# Designing a nanobody against ribosomal protein uS17

The site on bacterial small ribosomal subunit protein uS17 posed a problem of mixed chemistry. Its strands displayed valine, isoleucine and alanine side by side with glutamate, lysine and arginine, and the adjoining loops added more charge. A binder that covers such a surface displaces water from nonpolar groups, which is favorable, but also from charged groups, which is costly unless they find new partners.

The target sequence was: MANEQQTQKTQRGRRKERIGVVVSNKMDKTITVAVERLVKHPLYGKYIKRTTKLMAHDEHNEANEGDVVRIMETRPLSKHKRWRLVEIIERAKKIQREETP

The starting binder, a nanobody of 118 residues, was: QVQLQESGGGLVQPGGSLRLSCAASGFTLDDYYMSWVRQAPGEGREWVSSILRITGAAYYADSVKGRFTIARDNVKNTLYLLMDSLKSDDTAVYYCARFSIRERRRSWGQGTQVTVSS

Predicted structure:
Amino acid sequence: MANEQQTQKTQRGRRKERIGVVVSNKMDKTITVAVERLVKHPLYGKYIKRTTKLMAHDEHNEANEGDVVRIMETRPLSKHKRWRLVEIIERAKKIQREETP
Amino acid sequence: QVQLQESGGGLVQPGGSLRLSCAASGFTLDDYYMSWVRQAPGEGREWVSSILRITGAAYYADSVKGRFTIARDNVKNTLYLLMDSLKSDDTAVYYCARFSIRERRRSWGQGTQVTVSS
């Protein structure tokens, strides 16, 4: 659940955002993102943990496997691609020459 | 105070196995995305594996898939990396990393050296 239903100004369409880990970037301009959530089970009446893989558009092939990313719901770009990359929150594989002390 | 302490590295022959440990204090492992990254001499950091906080689902870089296993022990508050079929390319300092989405910040341990040499 979002911690606070703090309104961010959303444009009409109530676009959803998700945070997850990139688990594949093998297709051009396409990443697969593993997103976890708690889902109420209708038969058992308790929350269960689910991981869902979502396909997202990465226009510039920026994201790499292991990156933590934010994706946003968009119009269907293909049969399975209904999300797009909004932000790379943390890069896993980026070479960084600056060392921590 | 957040601390991550890696251990379990060492010298091993190709084809050998090691188990790395990352003892965590000051936070609970299953509240954060946890990962292993490594740094070979003269190179940047390379992502190795991540474990999701809620489901515990595990993901791996292609270079280690099928050979490495990430695991989490919430009782000991310890993250593990079980490494099998080690190759010379696996030689590196291995770091346990915690990522906080809220703080947009990664915390690291001091690393443990793994050397694979015949």

Every structure and binding effect described here was predicted by computation, and none was measured. Residues are numbered sequentially along each chain, without an antibody numbering scheme.

The starting nanobody met the target with its three binding loops, CDR1, CDR2 and CDR3, and with part of its framework. Each design applied one or two swaps, chosen by a script, to the running best, which at first was the starting sequence.

1. R53P replaced a CDR2 arginine whose backbone formed a hydrogen bond with target E36. The predicted outcome was a loss of affinity, and the swap was dropped. The variant could not be placed on the target with confidence, so no contacts explained the loss. Proline lacks an amide hydrogen and restricts the backbone, which may have disturbed the loop in this sequence.

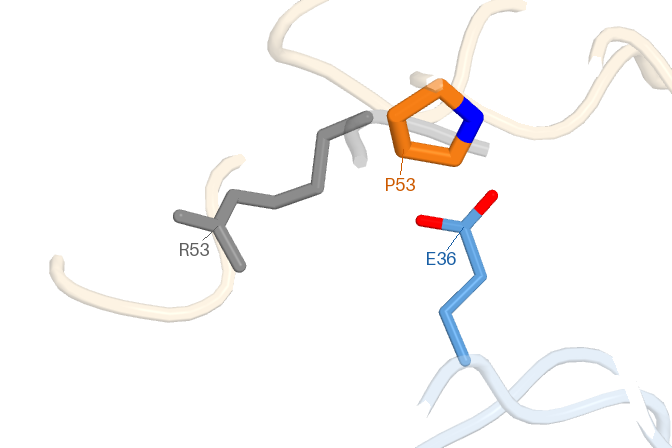
R53P beside target E36, with the old side chain in gray, the new one in orange and the target in blue. The close-ups each come from a single predicted structure, whose polar contacts are dashed; the text counts only contacts that most of the models share.

2. A57Q lengthened a CDR2 alanine that only grazed target T51. The computed effect was that binding became neither clearly stronger nor weaker, and alanine stayed. Glutamine made the same marginal contact, so its extra length and polar amide apparently found nothing to engage.

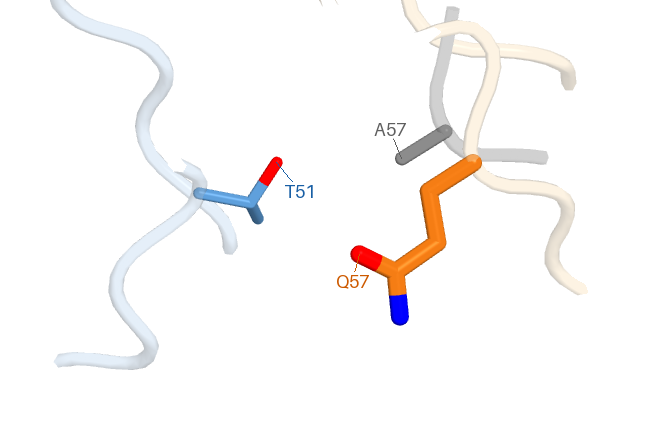
A57Q beside target T51.

3. Y33I+Y59F replaced two tyrosines, one in CDR1 against target V21 and one in CDR2 against target V23 and A34. Given these swaps, the variant was expected to roughly equal the running best in binding, and neither was kept. Both new side chains held the old contacts, while binder A57 settled against target T51 and binder R104 no longer lay close to the like charge of target R70. These nonpolar patches seemed not to require the tyrosine hydroxyls.

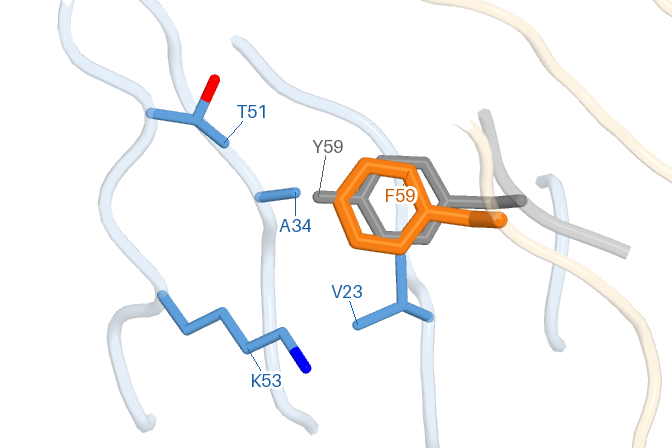
Y59F with target V23, A34, T51 and K53.

4. I54L+Y59F altered two CDR2 residues. I54 had met target E36 and K49 through both packing and backbone hydrogen bonds, and Y59 had covered target V23 and A34. The variant was predicted to bind the target better and became the running best. L54 kept both hydrogen bonds and the packing on E36 but traded its packing on K49 for target L38, while F59 covered the same patch as before. Moving the side-chain branch away from the backbone may have let leucine reach a more hydrophobic partner, although neither swap was tested alone.

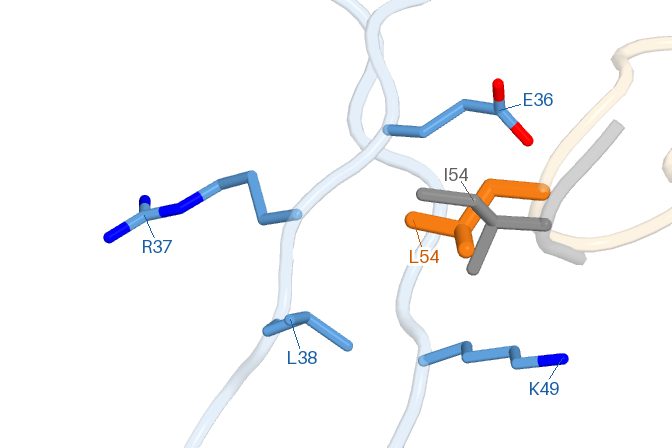
I54L with target E36, R37, L38 and K49.

5. F99Y added a hydroxyl to a CDR3 ring that lay against target V68, I89 and E90. For binding, the swap was predicted to be detrimental, and phenylalanine stayed. Tyrosine kept those neighbors, but binder R104 lost its contact with target I89, as did binder W108 with target I95. The hydroxyl gained no hydrogen bond and may have been costly to fit into largely nonpolar surroundings.

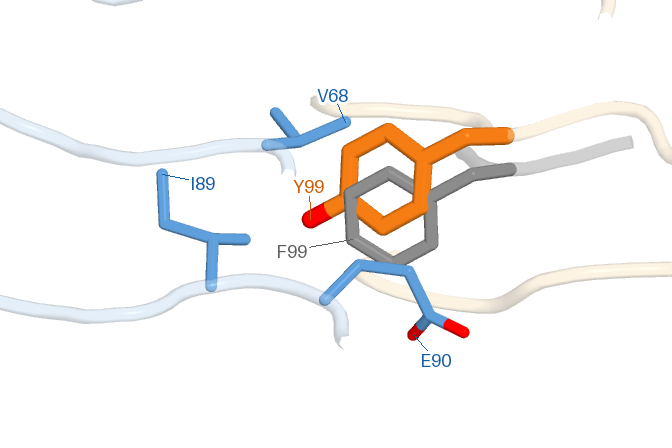
F99Y with target V68, I89 and E90.

6. L52V+I101V shortened two hydrophobic side chains. L52 in CDR2 had touched target V21 and E36, and I101 in CDR3 had touched target I19 and V68. The predicted outcome was a large loss of affinity, and both swaps were dropped. No reliable model of the complex emerged. Trimming both loops at once plausibly left gaps in the packing, but the loss could not be assigned to either swap.

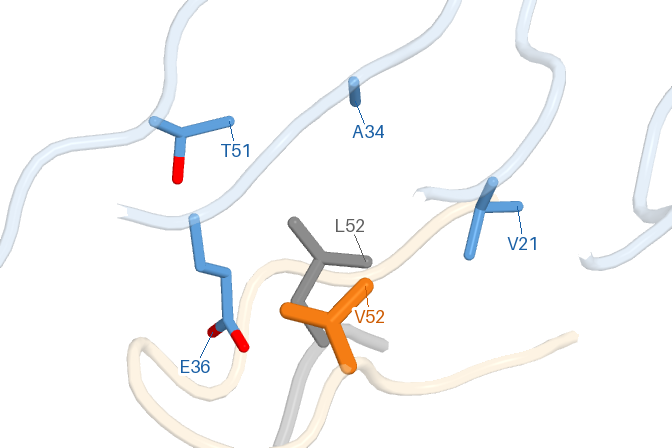
L52V with target V21, A34, E36 and T51.

7. I101M+R106F changed two CDR3 residues. I101 had rested on target I19 and V68. R106 had lain against target E90 and A92, formed a salt bridge with E90, and hydrogen-bonded to the backbone of target R91 and K94. The computed effect was stronger binding, and both swaps entered the running best. M101 touched target I19 and I89, while F106 spread across target V68, E90, R91 and A92 and made a backbone hydrogen bond to E90. Binder W108 lost its contact with target I95. Exposed salt bridges often contribute little because water competes for the charges, so broad aromatic packing may have been worth more here. The flexible methionine could also have supplied the gain.

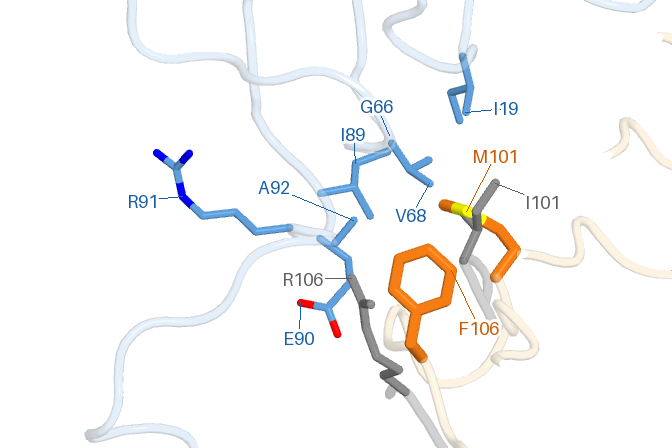
I101M+R106F with target I19, V68, I89, E90, R91 and A92.

8. L54R put a positive charge in place of a leucine that, in the current model, touched target E36 and bonded to it through the backbone. Given this swap, the variant was expected to fall far short of the running best in binding, and leucine stayed. Arginine kept those interactions and added packing on target K49, while binder L52 gained contact with target T51 and binder T55 with E36. The added contacts did not explain the loss. Placing a cation beside a lysine may have cost more than they returned, especially as no salt bridge formed with E36.

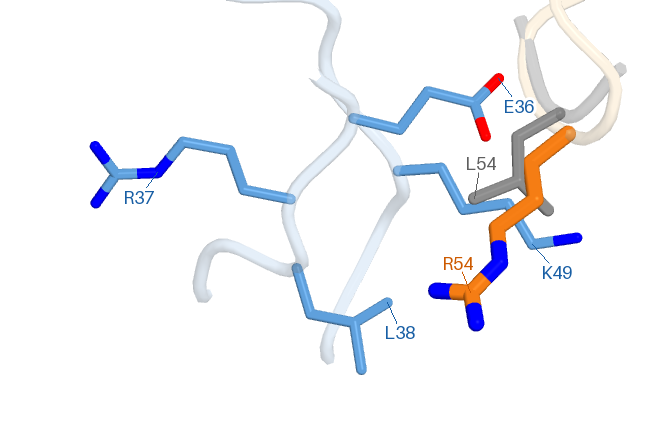
L54R with target E36, R37, L38 and K49.

9. L54Y placed an aromatic ring at the same position, where leucine met target E36. The variant was predicted to bind the target worse and was set aside. Like arginine, tyrosine kept the backbone hydrogen bond and lay against target E36 and K49. Since tyrosine is uncharged, repulsion could not explain both results, and the position more likely favored a compact, nonpolar side chain.

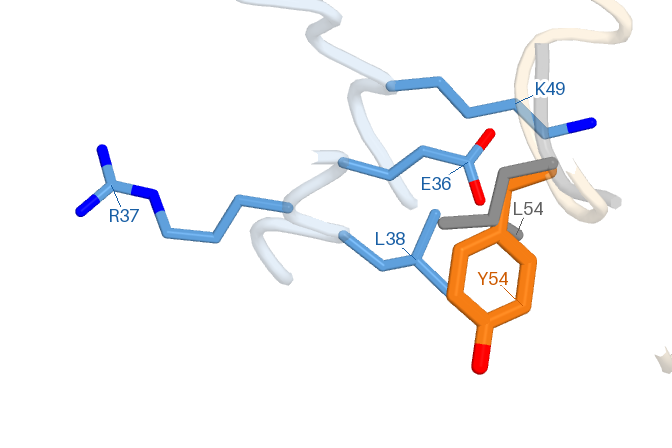
L54Y with target E36, R37, L38 and K49.

10. R53P was applied to the current running best, in which the arginine backbone still bonded to target E36. For binding, the swap was predicted to be beneficial, and it was carried forward. Proline gave up the hydrogen bond and rested against E36 instead. Binder L54 regained target L38, framework R45 reached target K93, and binder T55 shifted its packing from target T51 to E36. The same swap had been unfavorable in design 1, before I54L+Y59F and I101M+R106F were present. A reasonable inference was that proline's rigidity suited the loop only in its altered setting, perhaps because the next residue was now leucine.

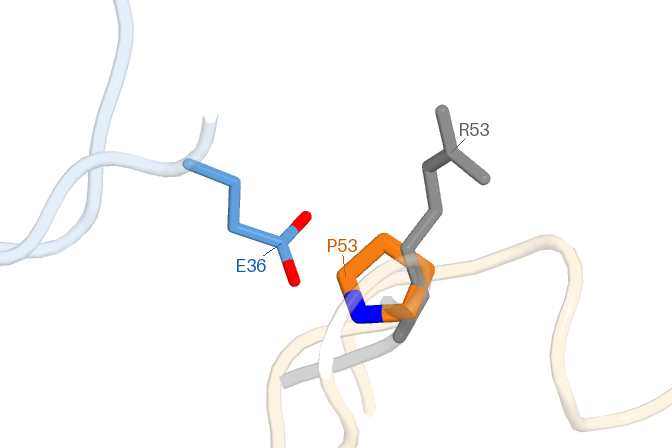
R53P beside target E36.

11. T55S removed a methyl group from a CDR2 threonine that hydrogen-bonded to target E36 and T51 and nestled against target E36, K49 and R50. The predicted outcome was a large loss of affinity, and threonine stayed. Serine preserved the hydrogen bonds but none of the packing. Binder P53 also lost contact with E36, and binder A57 and F59 with T51. The methyl therefore appeared to help seat much of CDR2, something the hydrogen bonds could not do alone.

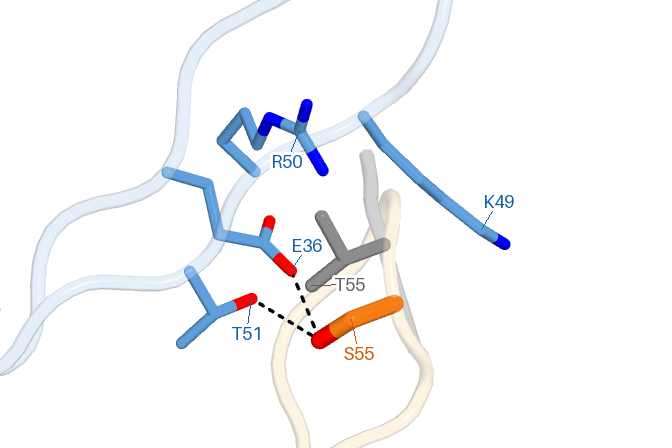
T55S with target E36, K49, R50 and T51.

12. F106Y added a hydroxyl to the ring that covered target V68, E90, R91 and A92. The computed effect was weaker binding, and the swap was dropped. Tyrosine retained the old contacts and added a hydrogen bond to the backbone of target G66, so the contacts offered no direct explanation. Possibly the new bond did not repay the cost of stripping water from the hydroxyl.

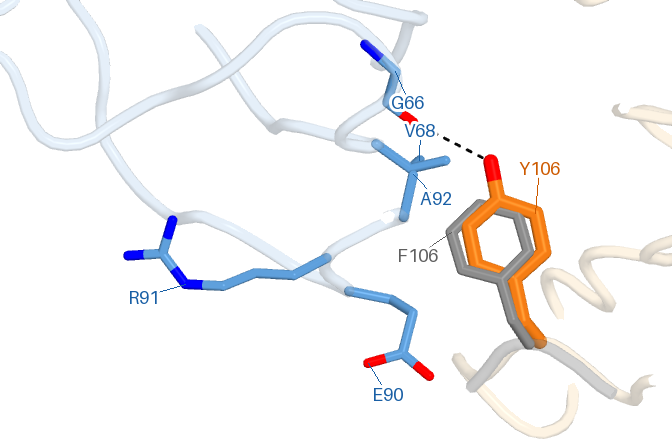
F106Y with target G66, V68, E90, R91 and A92.

13. Y33L exchanged the CDR1 tyrosine on target V21 for a smaller aliphatic residue. Given this swap, the variant was expected to surpass the running best in binding, and it took its place. Leucine also touched V21, and no change in contacts accounted for the gain. Its shape may simply have matched the valine better. Isoleucine had brought no clear benefit in design 3, though in a different background and alongside another swap.

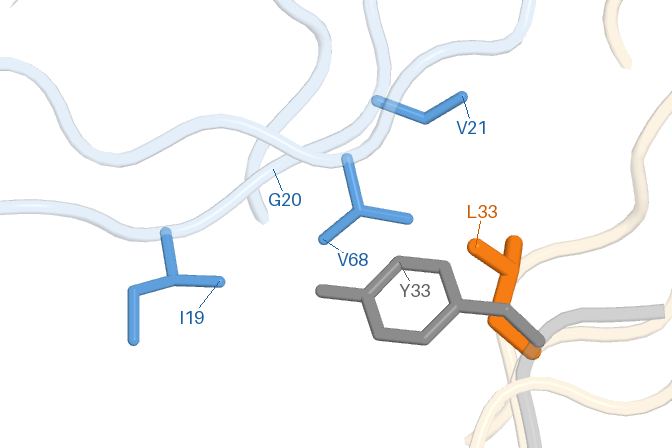
Y33L with target I19, G20, V21 and V68.

14. P53N+F59W replaced the proline on target E36 and enlarged the ring that by now covered target V23, A34, T51 and K53. The variant was predicted to bind the target far worse, and neither swap was kept. Tryptophan held the same partners, but asparagine scarcely reached E36. Binder W47 lost contact with target V23, and binder L54 with target L38. A looser loop, crowding by the larger ring, or both could have been responsible.

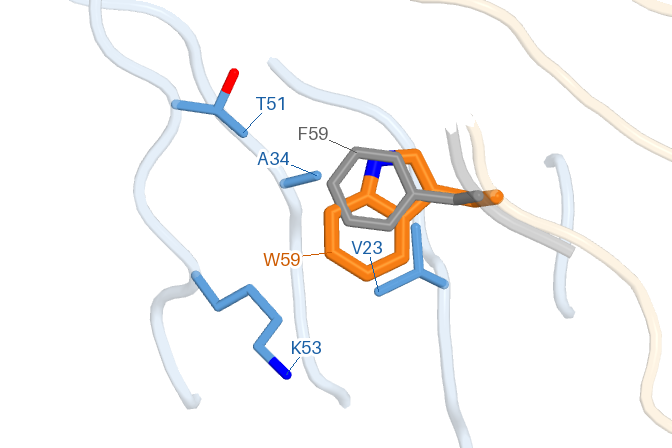
F59W with target V23, A34, T51 and K53.

15. P53Y changed only the proline that rested on target E36. For binding, the swap was predicted to be detrimental, and proline stayed. Despite its size, tyrosine only brushed E36, while binder W47 parted from target V23 and binder M101 from target I89. This suggested that backbone shape mattered more than side-chain bulk at position 53.

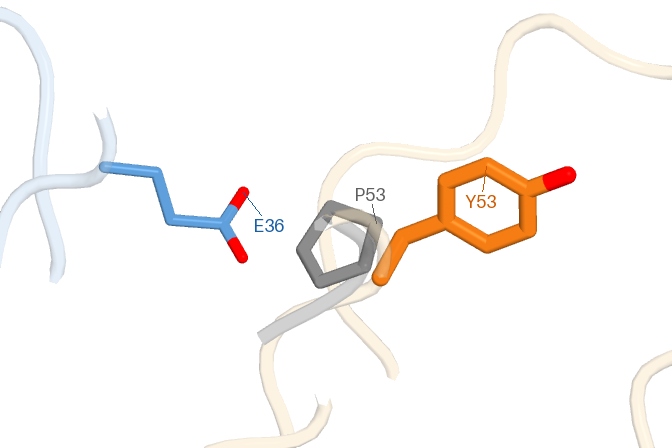
P53Y beside target E36.

16. T55L put a larger, nonpolar residue in place of the threonine that bonded to target E36 and T51 and touched target E36, K49 and R50. The predicted outcome was a loss of affinity, and the swap was dropped. Leucine touched only K49 and made none of the hydrogen bonds, and binder P53 and L54 both lost their hold on E36. Taken with design 11, this implied that the position used both the hydroxyl and the methyl of threonine.

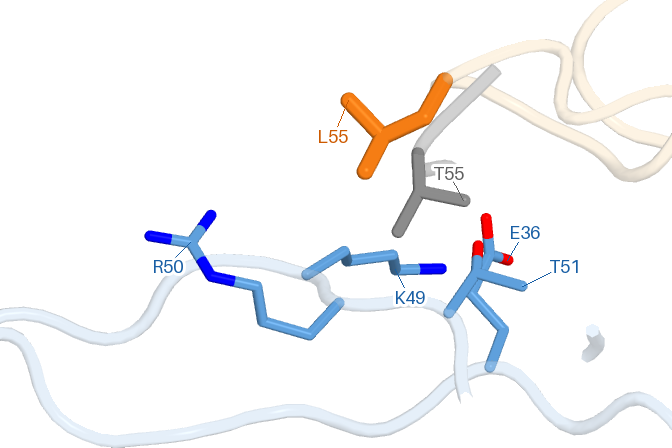
T55L with target E36, K49, R50 and T51.

17. S50T added a methyl group to a CDR2 serine lying just within reach of target V21. The computed effect was that binding stayed about the same, and serine was retained. Threonine made fuller contact with V21, but binder L33 lost its own contact there, as did binder W47 with target V23 and binder L54 with target L38. The gain and the losses seemed to cancel.

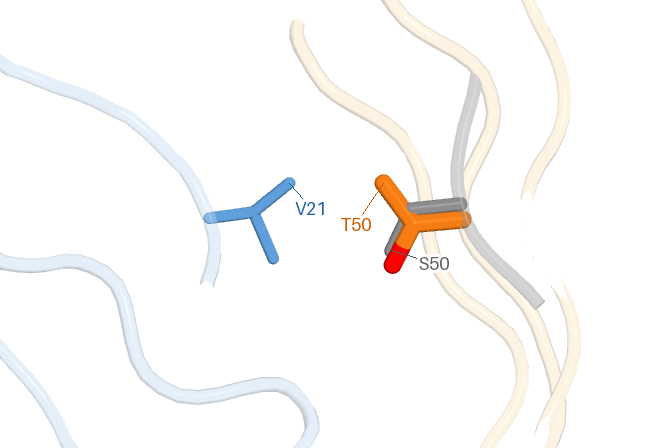
S50T beside target V21.

18. L33D+P53W replaced the leucine on target V21 with an acid and the proline on target E36 with a large aromatic residue. Given these swaps, the variant was expected to fall far short of the running best in binding, and both were dropped. Its position on the target could not be modelled reliably. A carboxylate beside valine and the loss of proline's constraint were both plausible causes, and this design could not separate them.

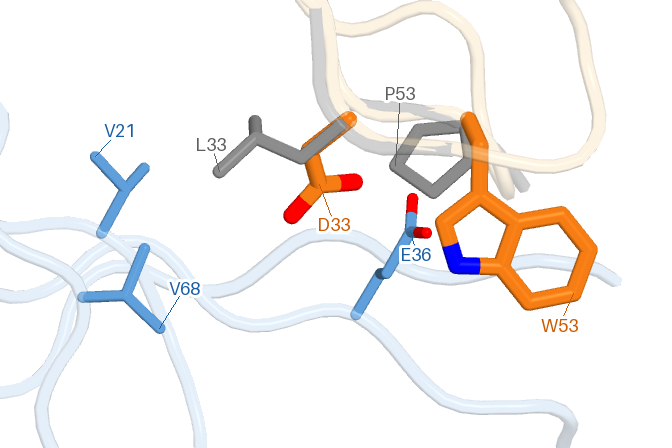
L33D+P53W laid onto the earlier design's pose, with target V21, E36 and V68.

19. F106P replaced the CDR3 ring that lay across target V68, E90, R91 and A92, at a residue whose backbone bonded to E90. The variant was predicted to bind the target far worse, and phenylalanine stayed. No dependable bound structure was obtained. Proline removed both the aromatic surface and the backbone amide hydrogen, and it may also have bent the loop.

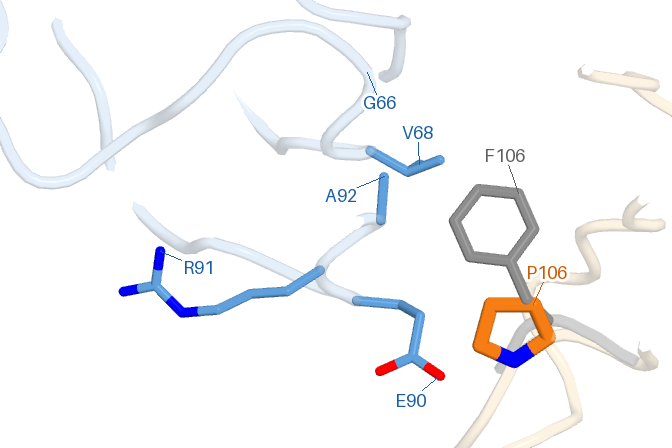
F106P laid onto the earlier design's pose, with target G66, V68, E90, R91 and A92.

The best design overall was design 13, which carried Y33L+R53P+I54L+Y59F+I101M+R106F. It was predicted to bind far better than the starting nanobody, and its interface was modelled with confidence.

Its sequence was: QVQLQESGGGLVQPGGSLRLSCAASGFTLDDYLMSWVRQAPGEGREWVSSILPLTGAAFYADSVKGRFTIARDNVKNTLYLLMDSLKSDDTAVYYCARFSMRERRFSWGQGTQVTVSS

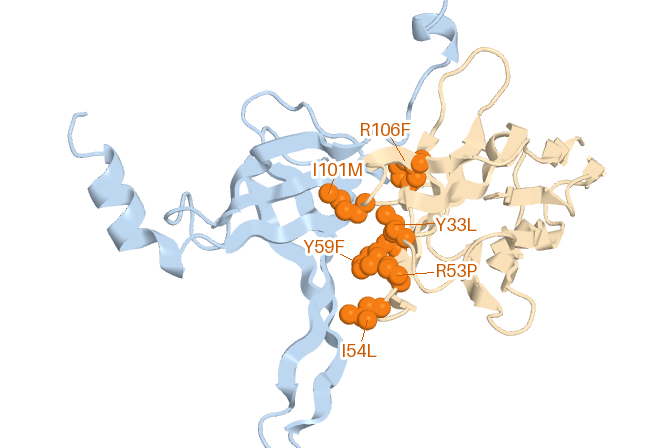
The whole final complex, with the target in pale blue, the binder in pale orange and the side chains that differ from the start as orange spheres.

The predictions favored a binder whose CDR2 fitted closely around target E36 and the neighboring strand from K49 to T51. Threonine at binder position 55 supplied both hydrogen bonds and packing there, and neither serine nor leucine could replace it. Position 54 did best with leucine, within reach of target L38. Position 53 did best with proline, but only after other swaps were in place, so a swap rejected in one background could be worth revisiting in another.

Across the nonpolar parts of the strands, the predictions favored hydrophobic side chains of matching size. The best binder placed L33 on target V21, F59 on target V23 and A34, and M101 on target I19 and I89, with its F99 and F106 around target V68 and E90. The choices at 54, 59, 101 and 106 arrived in pairs, so their individual shares remained uncertain. Salt bridges from binder D62 to target K26 and from binder R104 to target E87 were present in both the starting and final models, as was packing by framework W47, but these positions were never varied.

The predictions argued against adding hydroxyls to the rings at binder positions 99 and 106, placing arginine or tyrosine at 54, putting proline at 106, and shortening 52 and 101 together. Aspartate at 33 and tryptophan at 59 were suspect as well, though each was tried only alongside the loss of P53. On this surface, an extra contact or hydrogen bond did not ensure stronger predicted binding, and the models preferred well-fitted nonpolar packing that left the hydrogen bonds of binder L54 and T55 intact.